Mutational analysis of a minibinder against a bacterial FMN reductase

The target was a bacterial NAD(P)H-dependent FMN reductase, with the sequence: MTDRLTLAVVTAGLSEDSTTTRLGEAIAQAASTTVENAGQHVDIQVIQLRDLAHGLTDMMITHVASRAVQDAIDTVLTADGLIAASPTYKASYSGLFKQFFDVIDESALENLPTVVAATGGSPRHSLVLDTAMRPLLSYLKALVLPLGIYAASEDWGHNDLQRRIDRVGASLGTMLLAGSQGSAGSTDGASHGDAARPGLRREVKDDFSDVPDFASLLASVGS

The starting minibinder, 92 residues long, had the sequence: SSEAERLIAKFARAVRAGASNERLMDIFSEVMRYLRDHANASLHRPVLAFQQLLKQLARKSGRFLAAFQKRGRESDDATLRFVRYVVRLARQ

This is the structural model for those sequences.
């Protein structure tokens, strides 16, 4: 049985030929090269947040995740590494990027090796990595690598961008390999959450007759 | 009058009829399964009303609260997240 590592690429790119998605995939490919050169395999899973926009909003309001949104969350939570990529809007990550991370529980990304990546039209917005993206992912306790990548429109097609991609990807790949050693998953076999309830001595039923009916509650929520 | 409203109303009727907490949790699971499969904006009001009902039951009965938390721990991650949220609301 081969040990297959998983690398999640979360991208808030909006178009089919998004440079944001291209950047995330390029970093993932560079990390994959490092992992595969060491004799292990990595599966790259790309999560296109543009496909989840409505579901993310629904989840933020109702706290119910659709299948598609929950599958995306699960992919990130079970990954061995994360590349989180956003276009730069108003000197920050996009709203769509934020929406995805708003529905992630605070402890869920703990110690997950993470690269932050951003794209923009101007080189002067490169601070988005350190002023917005790193603080967000670090708040979620991800292990954010010191080097992220910002790609301005003018950077594409130049060797300097590719060298940065290769360097960051290799660093991420090395962290994936280090995380793969010796960590046997323990099964959570215990029935978790045994409530400390008083035992029921006789048939005791709650009296819920004074709870508002559903039609009244529905009317009270408004439109 | 969506299917979500019908299922939540089924839960609410069972509550008022004095159904056991086990029966209530089975209906709750049925509701959650539907909501996950059909999530969209038209469900926002029914789900918010459902949350308020569940919150009131959890505040009123420690037995209901315990059954609700147990069902959450036994369910998929989406249902567990929803249960934890409602419990936080009930404790405010």
């Amino acid at each position: 049985m081969t040990d297959r590592l998983t690398l999640a690429v979360v991208t808030a790119g909006l178009s089919e030929d998004s440079t944001t998605t291209r950047l995330g995939e390029a970093i993932a490919q560079a990390a994959s090269t490092t992992v595969e050169n060491a004799g292990q395999h990595v599966d790259i899973q790309v999560i296109q947040l543009r496909d989840l926009a409505h579901g993310l909003t629904d989840m933020m309001i109702t706290h119910v995740a659709s299948r598609a949104v929950q599958d995306a969350i699960d992919t990130v939570l079970t990954a061995d590494g994360l590349i989180a990529a956003s276009p730069t809007y108003k000197a920050s990550y996009s709203g769509l990027f934020k929406q995805f991370f708003d529905v992630i529980d605070e402890s869920a990304l703990e110690n997950l090796p993470t690269v932050v990546a951003a794209t923009g039209g101007s080189p002067r917005h490169s601070l988005v990595l350190d002023t917005a993206m790193r603080p967000l992912l670090s708040y979620l306790k991800a292990l954010v690598l010191p080097l992220g990548i910002y790609a301005a429109s003018e950077d594409w097609g130049h060797n300097d961008l590719q060298r940065r991609i290769d360097r960051v990807g290799a660093s991420l790949g090395t962290m994936l390999l280090a995380g793969s050693q010796g960590s046997a998953g323990s099964t959570d076999g215990a029935s978790h959450g045994d409530a400390a309830r008083p035992g029921l001595r006789r048939e005791v039923k709650d009296d819920f007759s004074d709870v508002p009916d559903f039609a009244s509650l529905l009317a009270s929520v408004g439109s | 009058s969506s299917e979500a409203e019908r299922l939540i109303a089924k839960f609410a009727r069972a509550v008022r009829a004095g159904a056991s907490n086990e029966r209530l949790m089975d209906i709750f699971s049925e509701v959650m399964r539907y909501l996950r499969d059909h999530a969209n904006a038209s469900l926002h009001r029914p789900v918010l009303a459902f949350q308020q009902l569940l919150k009131q039951l959890a505040r009123k009965s420690g037995r209901f609260l315990a059954a609700f938390q147990k069902r959450g721990r036994e369910s998929d991650d989406a249902t567990l997240r929803f249960v934890r949220y409602v419990v936080r609301l009930a404790r405010q």

All structures and changes in binding were predicted computationally, and none was measured in the laboratory.

The first design placed glutamine instead of Arg36, a residue in the binder's second helix that lay close to the similarly charged target Arg67. The mutation was predicted to enhance affinity, and this design replaced the starting one as the reference. Gln36 packed against target Arg67, and their backbones formed a hydrogen bond. Relief of charge repulsion probably contributed.

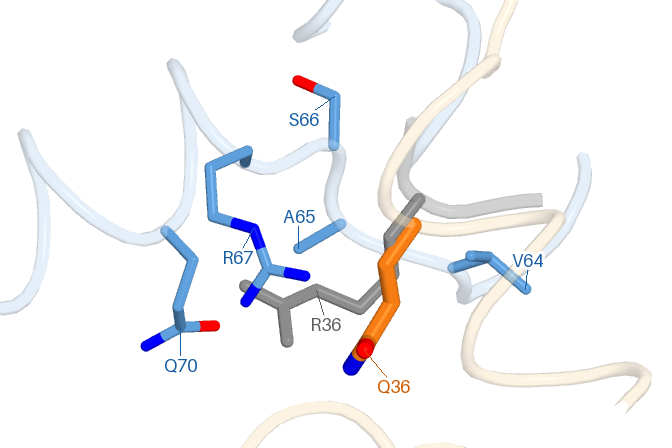
Glutamine (orange) in place of binder Arg36 (gray), with target residues including Ser66, Arg67 and Gln70 (blue). Only one of the repeated predictions is pictured each time, with dashes for its possible hydrogen bonds; the text follows the consensus of the predictions, so the two can differ.

In the same helix, aspartate was tried in place of Arg33, which had no consistent target contact. Predicted binding went up, and the mutation joined the reference. Asp33 only grazed target Arg67, suggesting a benefit from longer-range electrostatic attraction.

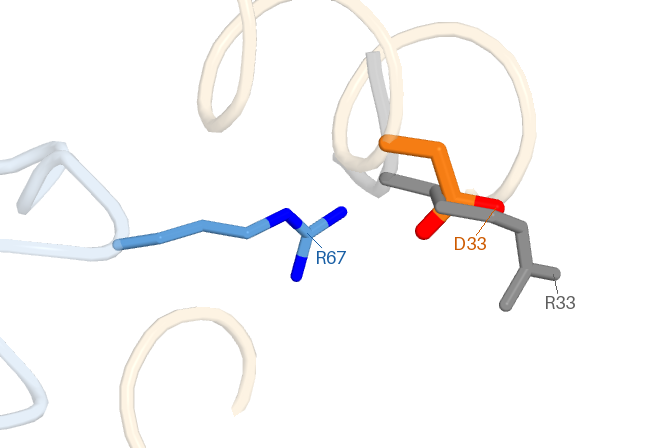
Aspartate in place of binder Arg33, with target Arg67.

The next design had lysine in place of Ala39, a binder loop residue that lightly touched target Asp58 and Ser66. Once lysine was present, expected affinity was far lower, and the reference was retained. No reliable binding arrangement emerged, although a long cationic side chain might have been poorly tolerated near target Arg67.

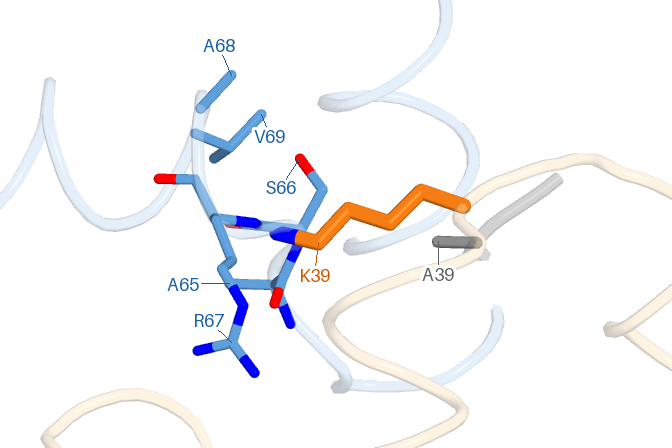
Lysine in place of binder Ala39, overlaid on the reference pose, with target Ala65 to Val69.

Glutamine was then examined in place of His44, which from the binder's third helix hydrogen-bonded to target Asp58 and rested against target Ile61 and Thr62. In silico, this appeared to be a large downgrade, and histidine was kept. Gln44 preserved the same interactions, so the contacts did not explain the loss.

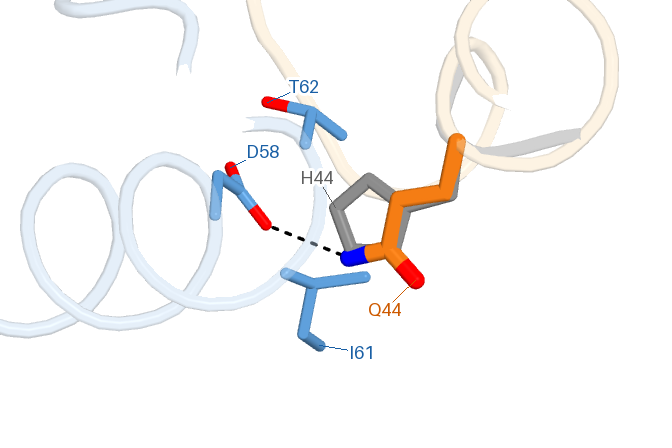
Glutamine in place of binder His44, with target Asp58, Ile61 and Thr62.

Another design put arginine in place of binder Ala39, again altering the marginal contact with target Asp58 and Ser66. The mutation was predicted to reduce affinity sharply and was discarded. As with lysine, the complex could not be modelled with confidence, consistent with excessive length or positive charge at this position.

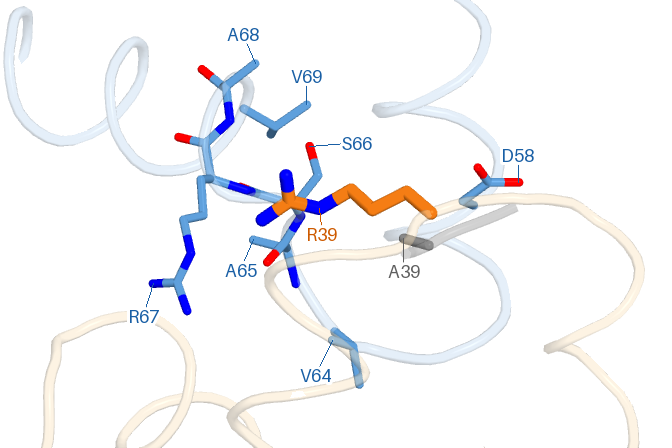
Arginine in place of binder Ala39, overlaid on the reference pose, with target Asp58 and Val64 to Val69.

In the binder's fifth helix, lysine was introduced in place of Phe82, which lay against target His63 and Val64. Computed binding went down steeply, and the reference stood. The binder's placement became uncertain, plausibly because a charged group had replaced a ring suited to nonpolar packing.

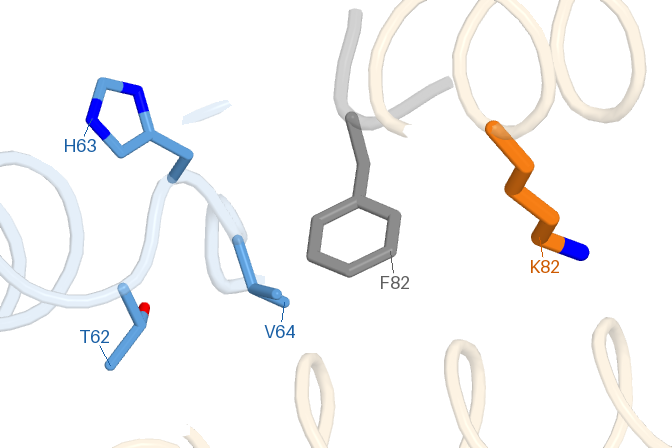
Lysine in place of binder Phe82, overlaid on the reference pose, with target Thr62, His63 and Val64.

Isoleucine was next tried in place of binder Ala39, the small residue brushing target Asp58 and Ser66. With isoleucine in the sequence, predicted affinity was far higher, and this design became the reference. Ile39 packed against target Asp58, Thr62, Val64 and Ser66. Elsewhere, binder Asp33 gained a backbone hydrogen bond to target Arg67, while binder Met32 and Arg45 lost contact with target Val64 and Ser223, respectively. A branched, uncharged side chain apparently filled space that alanine left open and that suited neither lysine nor arginine.

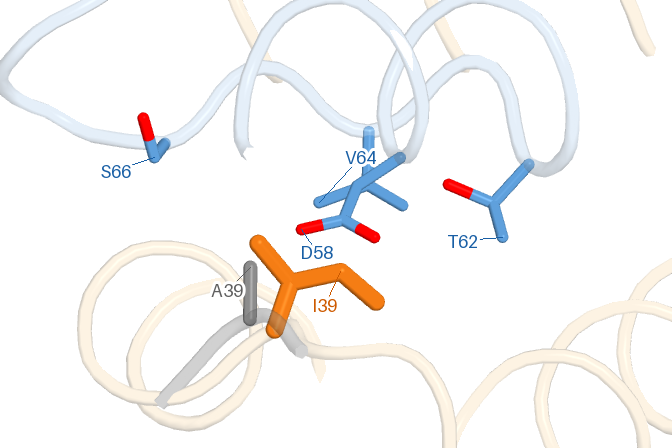
Isoleucine in place of binder Ala39, with target Asp58, Thr62, Val64 and Ser66.

The following design carried glutamine in place of Tyr85, which leaned on target His63 from the binder's fifth helix. Evaluated computationally, it looked like a weaker binder and was set aside. Gln85 still touched target His63 and added a hydrogen bond to it, but packing was lost between binder His44 and target Asp58, and between binder Arg45 and target Val221. The new bond seemingly could not substitute for an aromatic surface.

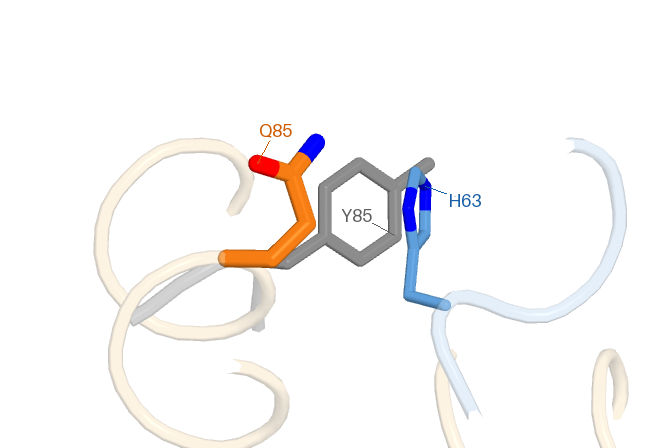
Glutamine in place of binder Tyr85, with target His63.

In the binder's third helix, isoleucine took the place of Leu57, which contacted target Phe208 and Val211. The prediction was roughly neutral for affinity, and leucine was retained. Ile57 kept only the contact with target Phe208, and binder Arg45 no longer packed against target Leu218. However, binder Glu5 reached target Phe214, and binder Arg73 formed a salt bridge with target Asp194. These gains and losses may have cancelled out.

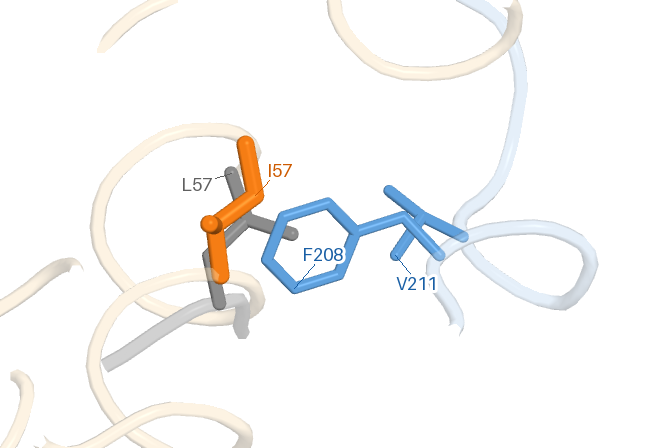
Isoleucine in place of binder Leu57, with target Phe208 and Val211.

Methionine was tested in place of Arg45 in the same helix. This arginine hydrogen-bonded to the backbone of target Leu218 and lay against target Leu218, Val221 and Gly222. Modelled binding stayed about level, leaving the reference unchanged. Met45 touched only target Val221 and Gly222, suggesting that the hydrogen bond contributed little.

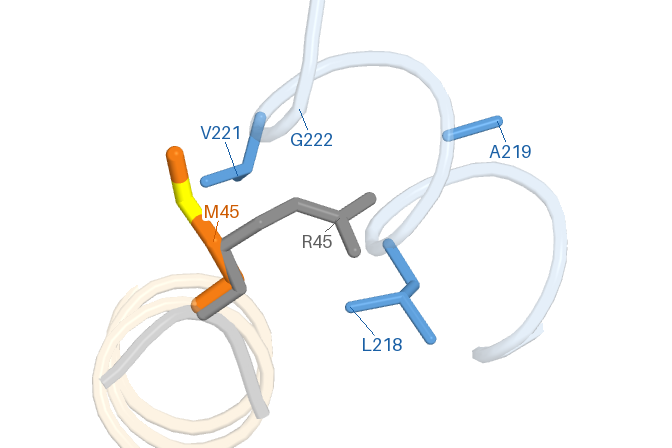
Methionine in place of binder Arg45, with target Leu218, Ala219, Val221 and Gly222.

A further design had isoleucine in place of Val31, a residue of the binder's second helix without persistent target contact. After this mutation, expected affinity was essentially unchanged, and valine was kept. Ile31 likewise did not engage the target, which probably explained the indifference.

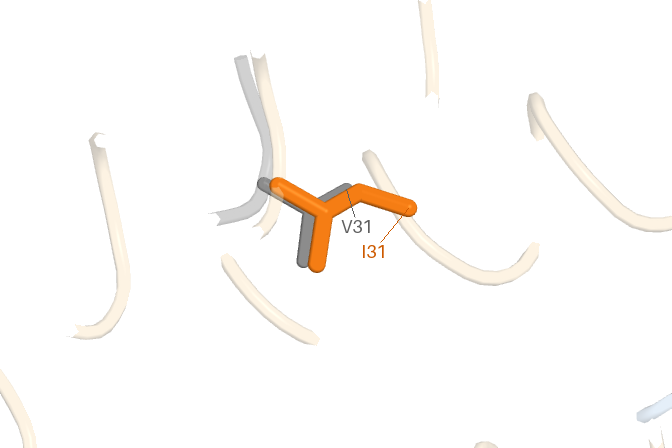
Isoleucine in place of binder Val31, with no target residue near enough to be drawn.

In the binder's first helix, methionine was put in place of Arg16, which only skimmed target Asp213. The computed comparison showed little difference, and the mutation was not adopted. Met16 made faint contact with target Phe208 and Ser209, while binder Arg45 lost its packing against target Leu218. Position 16 seemed too peripheral for either side chain to matter much.

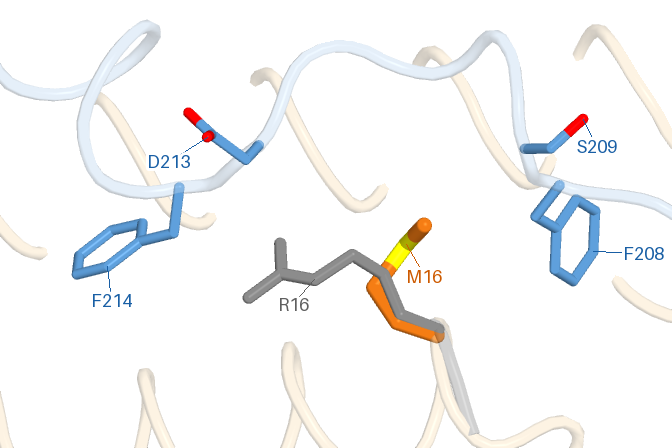
Methionine in place of binder Arg16, with target Phe208, Ser209, Asp213 and Phe214.

Tyrosine was examined in place of Lys60, a residue of the binder's third helix that lay along target Phe208 and formed a salt bridge with target Asp210. The mutation was predicted to be strongly affinity-reducing and was rejected. The binder shifted, leaving Tyr60 without a stable partner. Binder Arg45 also parted from target Val221, and binder Arg63 lost its salt bridge to target Asp206. Lysine's charge and flexible stem had probably helped to anchor this acidic target loop.

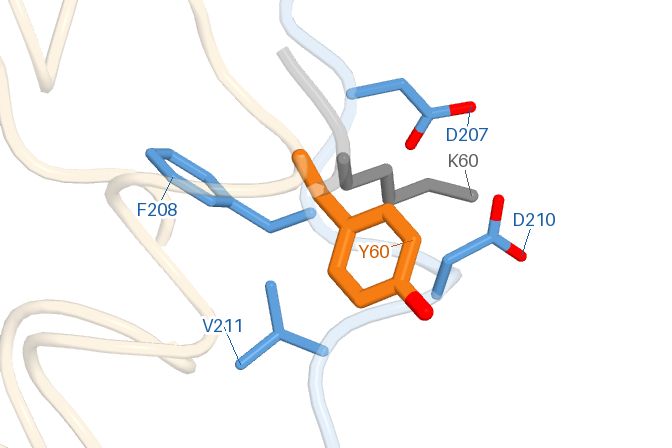
Tyrosine in place of binder Lys60, with target Asp207, Phe208, Asp210 and Val211.

Glutamine was then introduced in place of binder Phe82, the packing partner of target His63 and Val64. Predicted binding fell substantially, so phenylalanine stayed. Gln82 made no lasting target contact, and binder Ala78 separated from target Gln70. Since a neutral polar residue also fared badly, loss of the hydrophobic ring was the likelier explanation for both mutations here.

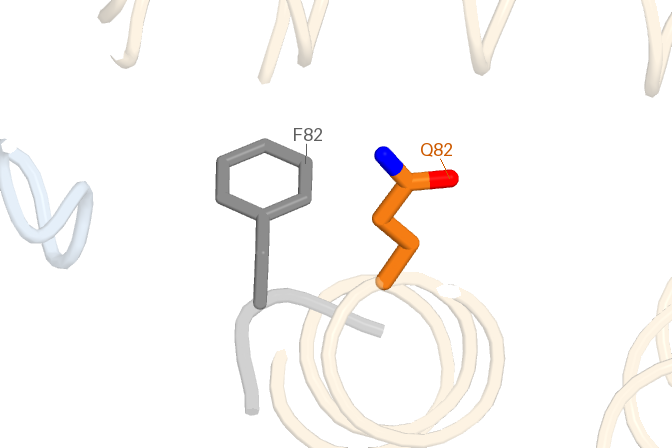
Glutamine in place of binder Phe82, with the reference binder overlaid on the new pose and no target residue near enough to be drawn.

In the binder's second helix, tyrosine was tried in place of Asp37, which packed against target Arg67 and formed a salt bridge with it. With tyrosine present, expected affinity was much lower, and aspartate was retained. No dependable model of the complex was obtained, but loss of the charge pair, perhaps compounded by added bulk, was a plausible cause.

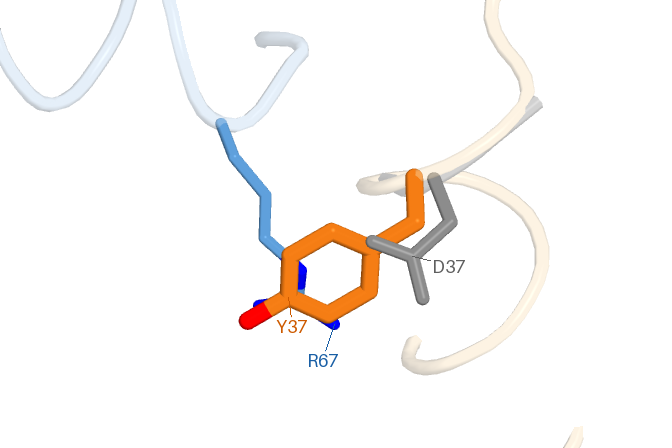
Tyrosine in place of binder Asp37, overlaid on the reference pose, with target Arg67.

The best design overall combined Asp33, Gln36 and Ile39. Its interface was modelled with confidence, and it was predicted to bind far better than the starting design.

Its sequence was: SSEAERLIAKFARAVRAGASNERLMDIFSEVMDYLQDHINASLHRPVLAFQQLLKQLARKSGRFLAAFQKRGRESDDATLRFVRYVVRLARQ

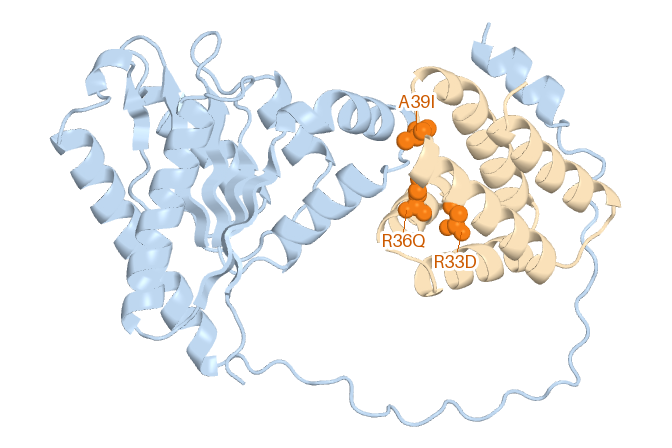
The whole final complex, with the target pale blue, the binder pale orange and the mutated binder side chains Asp33, Gln36 and Ile39 as orange spheres.

Taken together, the predictions favored acidic or neutral binder residues around target Arg67, namely aspartate at positions 33 and 37 and glutamine at 36. Along target Asp58 to Ser66, they favored a branched hydrophobic residue at binder position 39, histidine at 44 and aromatic rings at 82 and 85. Target Phe208 and Asp210 were well matched by lysine at binder position 60, whereas binder positions 16, 31, 45 and 57 tolerated the mutations tried without benefit. The features to avoid in a binder, according to the predictions, were positive charge near target Arg67, glutamine or lysine in place of the interfacial rings, and tyrosine in place of the salt-bridging Asp37 or Lys60.